# An antibody interface on the loops of a ferredoxin subunit

A methionine followed by a proline marks the loop surface considered here, with aliphatic side chains on either side of the pair and histidines and aspartates nearby. The target is the non-heme iron oxygenase ferredoxin subunit of an Elusimicrobiota bacterium, possibly a single domain of it, and the binder is an antibody Fv.

Target sequence: MASKIKLAPESAIKEGQTYVYDVLENKKKVALRRLDGKIYAFEDRCSHDDGELASGPVLENCMIECPRHGARFNIKTGKVLRMPAVVDIETYPVNIKEGDVWIEMPADAG

Starting Fv: VH: QVQLVQSGAEVRKPGASVKVSCKASGDSFSDLYISWVRQAPGQGLEWMGGIVVFLGETNYAQAFQGRVTITANESTSTAYMELSSLRSEDTAIYYCARNRRKYPGLFYWGAGTLVTVSS VL: DIQMTQSPSTLSASIGDRVTITCRASEGSKYNFAWYQQKPGKAPKLLIYKASTLQSGAPSRFSGSGSGTDFTLTISSLQPDDFATYYCQQLYLSSITFGGGTKLEIK

The predicted pose of the binder on its target:
């Protein structure tokens, strides 16, 4: 089942910063980043070694680089852009409702 | 339906090369991480290398560095493994295997290709 | 390349026994840790991924656990169909490493 989760007021999410939220009773971390006015949501977990991703630098072309071993991901799509990661990260649809940032989390397949 | 169809058995002499193909169907090919794993008779599984298709980037096991080349052709949804400077110890079944999107692990395996290297 | 130590290399057990196979990894994460079952003449088959998630279609008597460096595969009540060789696997730094395998023989 999909979940809709309120994370923050839209006004709290500033351009150029990455914000991390614990969700699902602290079982998952979600990062928010505003890029050219639009807010994107992605999992704060490098698919290479399960480490925190959101503290890494955001580079040109909407890339975030994991600070541990330099894996790169597209913030908008989650697509892996550089080894040592070999699979994508999760991203979540974002909706702004009544001035608040909401995300839609898909049901875990298993 | 997800399938990995491998090319047929090969016989080679020592010093030759062999190229094994692996045609993938079912999912978007460019999203795949495709690995090659071999198994000599009576032995365990040995990872040779893999390719992240979208990136065209490869990584090889230390033991095969310099002898193995893994490539992919997106227009045919086919990955290839070429092993050069063959020795009798390279006689094995060669598998291709792939992940499921966003999950590590080799969820789907080809049926294997027997490569026999005989003097 | 990481070090993977799988034990035992051979295990003889009776139908109904609880069986445990262990694997020690020098590096990696449980998210990228998996177990495979292989029967003679067949390709390996994924059994457990993310260290503890059972693959669809695998019997519920199989379970996996562990984190950090130590991982286990447990069969709660051994069945005749469980005669096979089992391999652990870690993915780290874009490289896959398999354990040496455990041949499970039914007494």
């Amino acid at each position: 089942m999909a979940s809709k989760i309120k994370l923050a007021p839209e006004s709290a999410i500033k351009e150029g910063q990455t914000y991390v939220y614990d969700v699902l009773e602290n079982k998952k971390k979600v990062a928010l980043r505003r890029l050219d006015g639009k807010i994107y949501a992605f999992e704060d977990r490098c698919s290479h070694d399960d480490g925190e991703l959101a503290s890494g630098p955001v580079l040109e072309n909407c890339m975030i680089e994991c600070p541990r071993h330099g894996a790169r991901f597209n913030i908008k799509t989650g697509k892996v852009l550089r080894m040592p990661a070999v699979v994508d990260i999760e991203t979540y649809p974002v909706n702004i409702k009544e001035g608040d940032v909401w995300i839609e989390m898909p049901a875990d397949a298993g | 339906q997800v399938q990995l169809v491998q090319s047929g058995a090969e016989v080679r002499k020592p010093g030759a090369s062999v190229k094994v193909s692996c045609k993938a169907s079912g999912d978007s090919f460019s999203d795949l991480y495709i690995s090659w794993v071999r198994q000599a008779p009576g032995q365990g599984l040995e990872w040779m290398g893999g390719i992240v298709v979208f990136l065209g980037e490869t990584n090889y096991a230390q033991a095969f560095q310099g002898r193995v080349t893994i490539t992919a052709n997106e227009s045919t949804s086919t990955a290839y493994m070429e092993l050069s400077s063959l020795r009798s110890e390279d006689t094995a079944i060669y598998y291709c295997a792939r992940n499921r999107r966003k999950y590590p692990g080799l969820f789907y395996w080809g049926a294997g290709t027997l490569v026999t290297v005989s003097s | 390349d990481i070090q993977m130590t799988q034990s035992p290399s051979t295990l003889s057990a009776s139908i109904g026994d609880r069986v445990t196979i262990t694997c020690r990894a020098s590096e990696g994460s449980k998210y990228n840790f998996a177990w495979y079952q292989q029967k003679p003449g067949k390709a390996p088959k994924l059994l457990i991924y993310k260290a503890s998630t059972l693959q669809s279609g695998a019997p519920s008597r199989f379970s996996g656990s562990g984190s950090g460096t130590d991982f286990t595969l447990t069969i709660s009540s051994l069945q005749p169909d469980d005669f096979a060789t089992y391999y652990c696997q870690q993915l780290y730094l874009s490289s896959i490493t398999f354990g040496g395998g455990t041949k499970l023989e039914i007494k």

All structures and binding outcomes here are computer predictions, not measurements. Binder residues carry the prefix HC (heavy chain) or LC (light chain), unprefixed residues belong to the target, and numbering is sequential along each chain. Every design is made from the best one so far, the incumbent.

At the start, HC L55 rests against target L81 and R82, while HC V52, HC E57 and HC N59 surround the methionine, M83. HC Y33 and LC L91 meet V86. CDR-L1 lies along R45 and the stretch from S47 to D50, and CDR-L3 covers H48, H69 and P84.

## The L81 to V86 loop and its surroundings

The edit HC V52->I leaves the Fv about as likely to bind as before, by the model. Isoleucine keeps valine's contact with target M83 and, being one carbon larger, also reaches V86. Changes elsewhere may cancel out: HC E57 gains a hydrogen bond to the M83 backbone, for example, while LC N32 loses one to the S47 backbone. The starting design remains the incumbent.

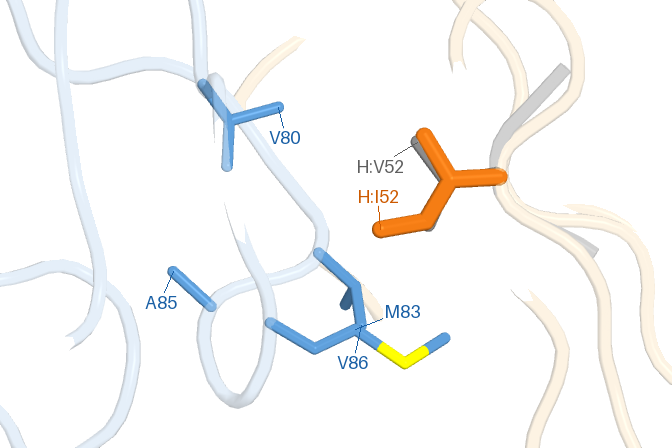
HC V52->I near target V80, M83, A85 and V86, with the old side chain in gray, the new one in orange and target residues in blue. The close-ups each come from a single predicted structure, whose polar contacts are dashed; the text goes by what most predictions agree on, which may be fewer bonds.

Combining HC Y33->P with LC Y31->L gives a design that the model finds less likely to bind. In the incumbent, the HC tyrosine lies against V86 and the LC tyrosine against R45 and D50. The variant cannot be placed reliably, so its contacts are unknown. Either lost ring could matter, as could the constraint that proline puts on the backbone.

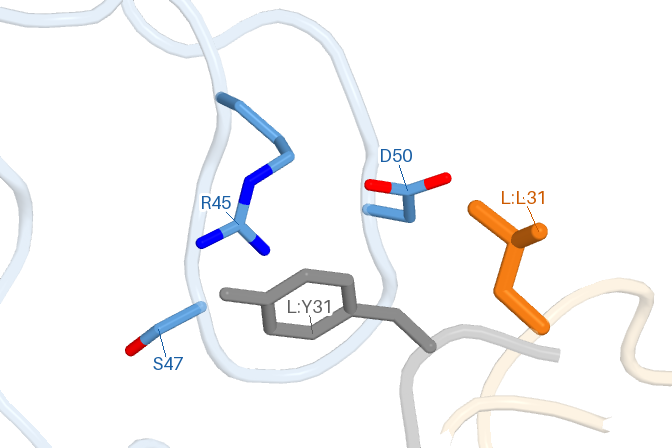
LC Y31->L, laid onto the earlier design's pose, beside target R45, S47 and D50.

With HC L55->F alone, binding becomes far less likely in the model. Leucine sits against L81 and R82, whereas the phenylalanine design has no dependable pose. Both side chains are hydrophobic, which suggests a problem of shape: a rigid, flat ring may not fit where a branched aliphatic chain does.

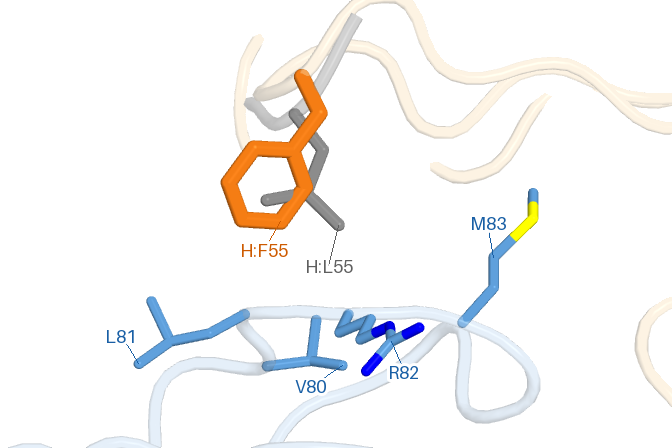
HC L55->F beside target V80, L81, R82 and M83.

The next design pairs HC V52->I with HC Y103->K and is far more likely to bind, by the model. HC I52 now spans V80, M83 and V86. In CDR-H3, a tyrosine that only grazes V87 gives way to a lysine that forms a salt bridge with D108, and the neighbouring HC K102 settles against I89 and E90. Since the isoleucine alone makes little difference, the lysine edit appears necessary for the gain, though the two may cooperate. Both edits pass into the new incumbent.

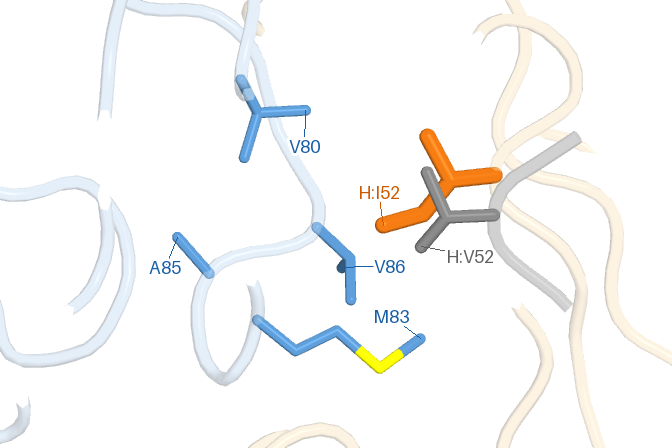
HC V52->I among target V80, M83, A85 and V86.

Making the reversion HC I52->V together with LC Y92->R leaves the Fv far less likely to bind, according to the model. The edits shorten the side chain that spans V80, M83 and V86 and remove a ring that lies against H48. No trustworthy pose emerges, and the loss cannot be divided between them.

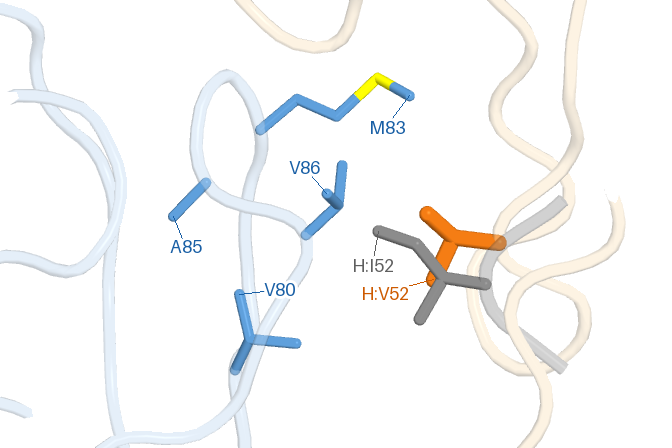
HC I52->V facing target V80, M83, A85 and V86.

HC E57->Q has no appreciable effect on the modelled likelihood of binding. In the incumbent the glutamate only brushes M83, and glutamine makes similarly faint contact with L81, R82 and M83. The charge at this peripheral position therefore seems unimportant. LC S94 gains a hydrogen bond to the P84 backbone without evident benefit, and the edit is not kept.

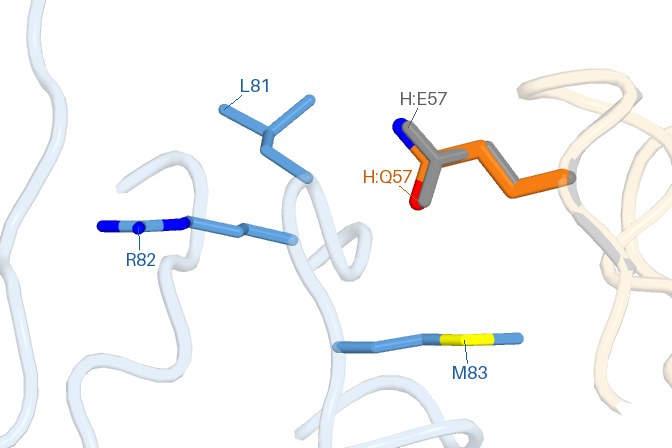
HC E57->Q alongside target L81, R82 and M83.

## The light chain around H48 and D50

A design carrying HC D31->N and LC L91->R is probably less likely to bind, by the model. Asparagine relieves a close approach of like charges at D88 but reduces a salt bridge with K79 to a hydrogen bond. Arginine keeps leucine's contact with V86 and adds hydrogen bonds to the backbone of S47 and P84. Those bonds may not repay the lost ion pair or the cost of partly burying a charge, though neither edit is tested alone.

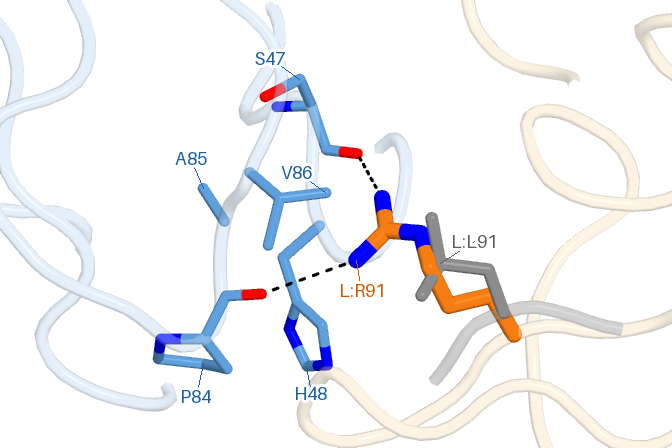
LC L91->R with target S47, H48, P84 and V86.

The charge reversal LC K30->E makes predicted binding far less likely. Neither side chain holds a steady contact with the target, so direct contacts do not explain the result. One plausible cause is longer-range repulsion, since CDR-L1 faces the acidic D49 and D50. Across the interface, HC K102 also loses its salt bridge with E90, while HC E57 gains contacts with M83.

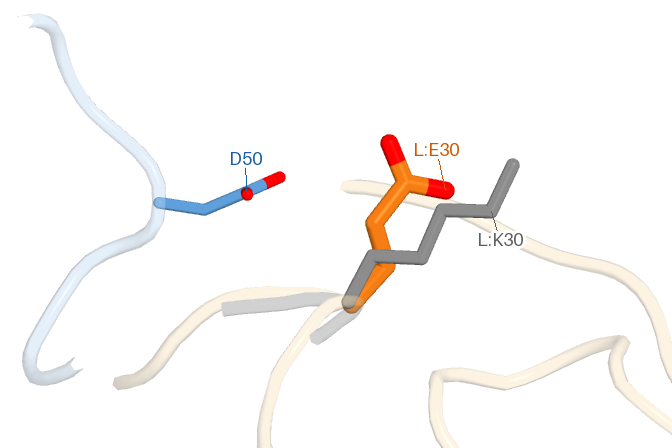
LC K30->E and target D50.

When HC N59->V accompanies LC L93->D, the model rates the design less likely to bind. Valine touches M83 just as asparagine does. Aspartate keeps the backbone hydrogen bond to H48 and adds another, but gives up leucine's packing against H48 and P84. Trading nonpolar contact for a carboxylate may be the costly step, although the edits are not separated and other contacts lapse too, including that of HC I52 with V80.

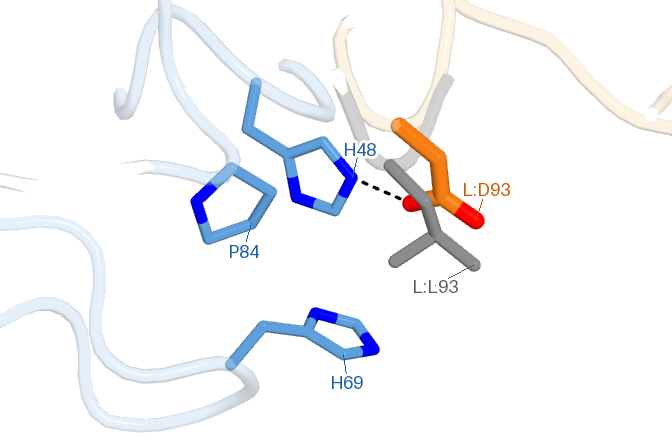
LC L93->D near target H48, H69 and P84.

LC Y31->K yields an Fv that is less likely to bind, by the model. The incumbent's tyrosine hydrogen-bonds to R45 and lies across R45, S47 and D50, whereas lysine scarcely reaches D50. A positive charge might seem suited to this acidic loop, but it apparently cannot replace the broad ring and its hydroxyl, and R45 may repel it.

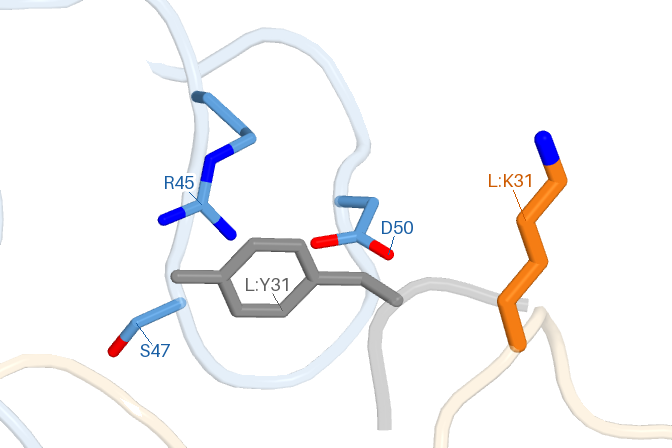
LC Y31->K beside target R45, S47 and D50.

Truncation by LC Y92->A lowers the predicted likelihood of binding. Tyrosine rests against H48, while alanine makes only glancing contact, and the adjacent LC L93 loses its packing against P84. The ring may thus both cover the histidine and help to position CDR-L3.

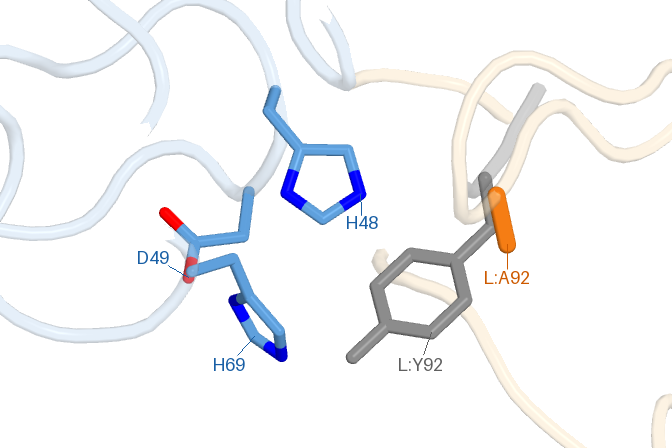
LC Y92->A with target H48, D49 and H69.

## CDR-H3 and the light-chain loops

With HC K103->G and LC S29->G together, the design is far less likely to bind in the model's estimate. The edits remove the side chains that pair with D108 and touch D49, respectively, and the resulting pose is too uncertain to interpret. Glycine may also loosen both loops. How much each edit contributes remains open.

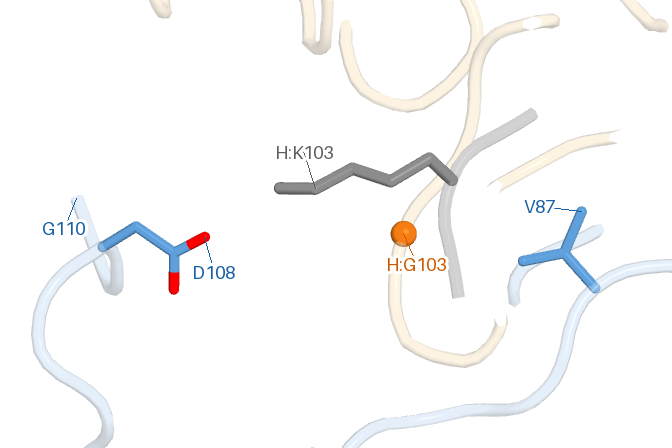
HC K103->G near target V87, D108 and G110.

By the model, LC Y92->V makes binding far less likely. Like alanine, valine hardly engages H48, and here HC K102 also loses contact with I89. Both substitutions point to a need for the tyrosine's reach. Size alone does not explain why valine costs more than alanine; its branching next to the backbone may disturb the loop.

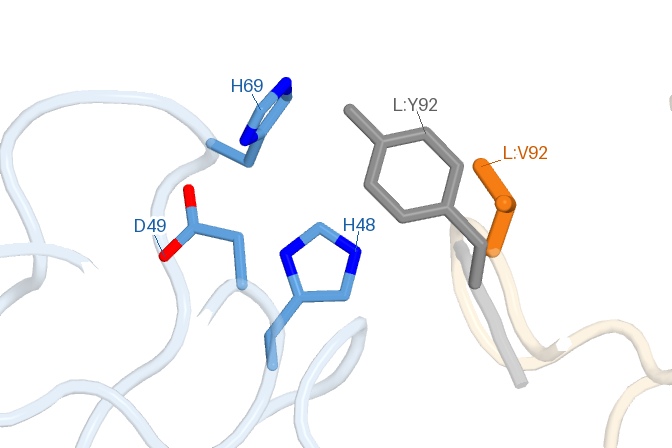
LC Y92->V facing target H48, D49 and H69.

The pair HC P104->G and LC S29->A produces a design predicted to be far less likely to bind. Contacts at the edited positions offer no explanation, since glycine still skims V87 and alanine still meets D49. Nearby, however, LC Y31 loses its hydrogen bond to R45 and its contact with S47, while the backbones of LC K30 and LC Y31 bond to D50. A shifted CDR-L1, a more flexible CDR-H3, or both could be responsible.

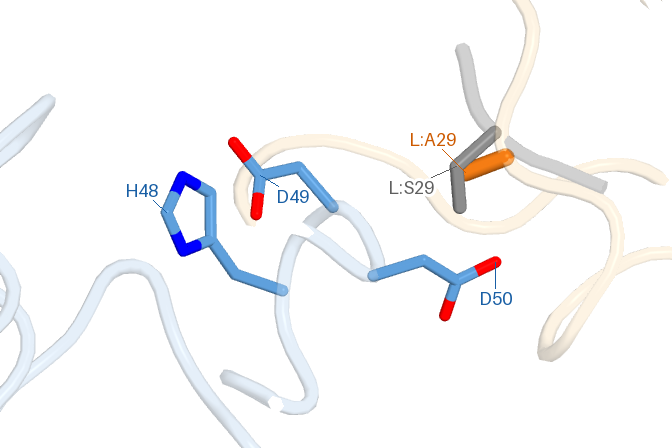
LC S29->A beside target H48, D49 and D50.

## The heavy chain at L81 and D88 to E90

After HC L55->W, the Fv is far less likely to bind, by the model. The incumbent's leucine leans on L81, and the tryptophan design cannot be positioned with confidence. Taken with the phenylalanine result, this suggests that the position accommodates bulky aromatic rings poorly.

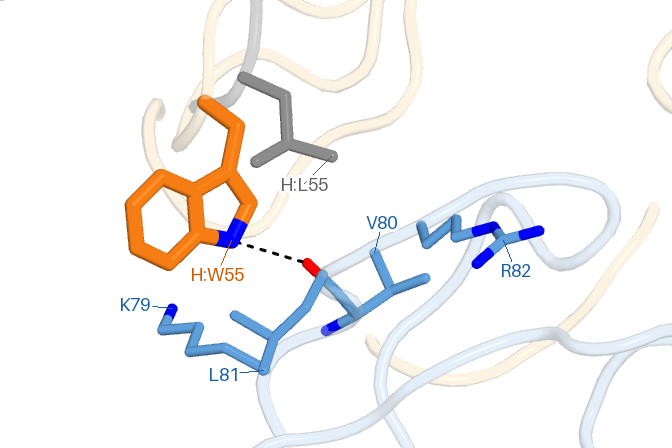
HC L55->W alongside target K79, V80, L81 and R82.

After HC K102->Y, the model finds the Fv more likely to bind, and this design becomes the incumbent. Tyrosine lies along the same D88, I89 and E90 as lysine but forgoes the salt bridge with E90. Its ring may cover this stretch well enough to outweigh an ion pair. Elsewhere, the HC S30 backbone gains a hydrogen bond to K79 and LC S94 gains one to the P84 backbone, although LC L93 and LC S94 no longer pack against that proline.

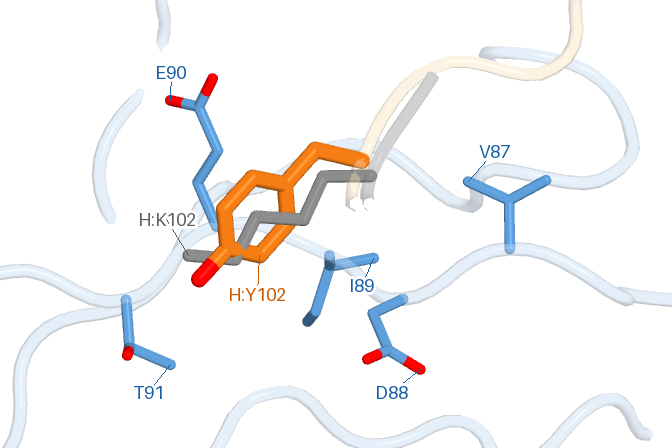
HC K102->Y with target V87, D88, I89 and E90.

Introducing HC L55->M with HC Y102->E makes the design far less likely to bind, as modelled. Methionine preserves the contact with L81. Glutamate still lies along D88, I89 and E90, but brings its negative charge close to E90, and the newly gained hydrogen bonds of HC S30 and LC S94 disappear. Repulsion is the readiest explanation, though a cost from methionine cannot be excluded.

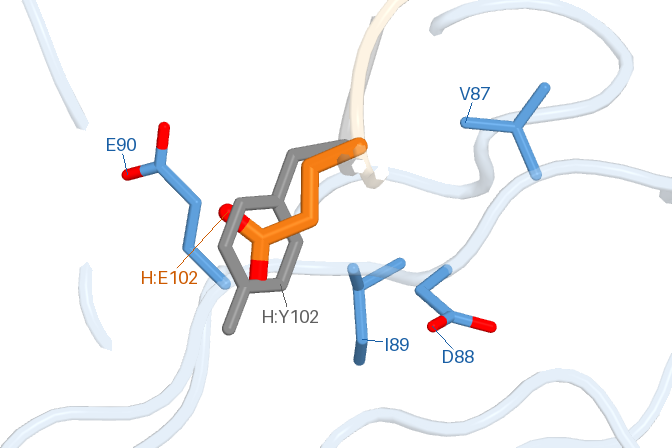
HC Y102->E beside target V87, D88, I89 and E90.

## The interface as a whole

The best design overall carries HC V52->I, HC K102->Y and HC Y103->K, and by the model it is far more likely to bind than the starting Fv.

Final Fv: VH: QVQLVQSGAEVRKPGASVKVSCKASGDSFSDLYISWVRQAPGQGLEWMGGIIVFLGETNYAQAFQGRVTITANESTSTAYMELSSLRSEDTAIYYCARNRRYKPGLFYWGAGTLVTVSS VL: DIQMTQSPSTLSASIGDRVTITCRASEGSKYNFAWYQQKPGKAPKLLIYKASTLQSGAPSRFSGSGSGTDFTLTISSLQPDDFATYYCQQLYLSSITFGGGTKLEIK

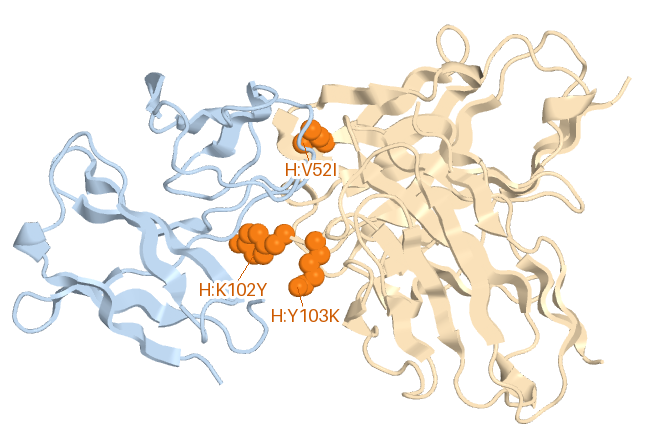
The whole final complex, with the target in pale blue, the binder in pale orange and the side chains that differ from the start as orange spheres.

The predictions favor a binder that covers the target's V80, L81, M83 and V86 with well-fitted nonpolar side chains. That means isoleucine at HC 52 and leucine at HC 55, with HC Y33 and LC L91 retained against V86. Around H48 they favor tyrosines at LC 31 and LC 92, supported by LC L93 and by hydrogen bonds from LC N32 and LC S94 to the target backbone.

Along D88 to E90, the preference is for tyrosine at HC 102 within an otherwise basic CDR-H3 that includes lysine at HC 103. In the final model it is HC R100 that pairs with D108, while HC R101 pairs with D88, so the loop's positive charge may matter more than any one salt bridge.

The predictions argue against large rings at HC 55, small aliphatic residues at LC 92, lysine at LC 31 and glutamate at LC 30. With less certainty, because the edits come in pairs, they also discourage acidic residues at HC 102 or LC 93 and glycine at HC 103 or HC 104.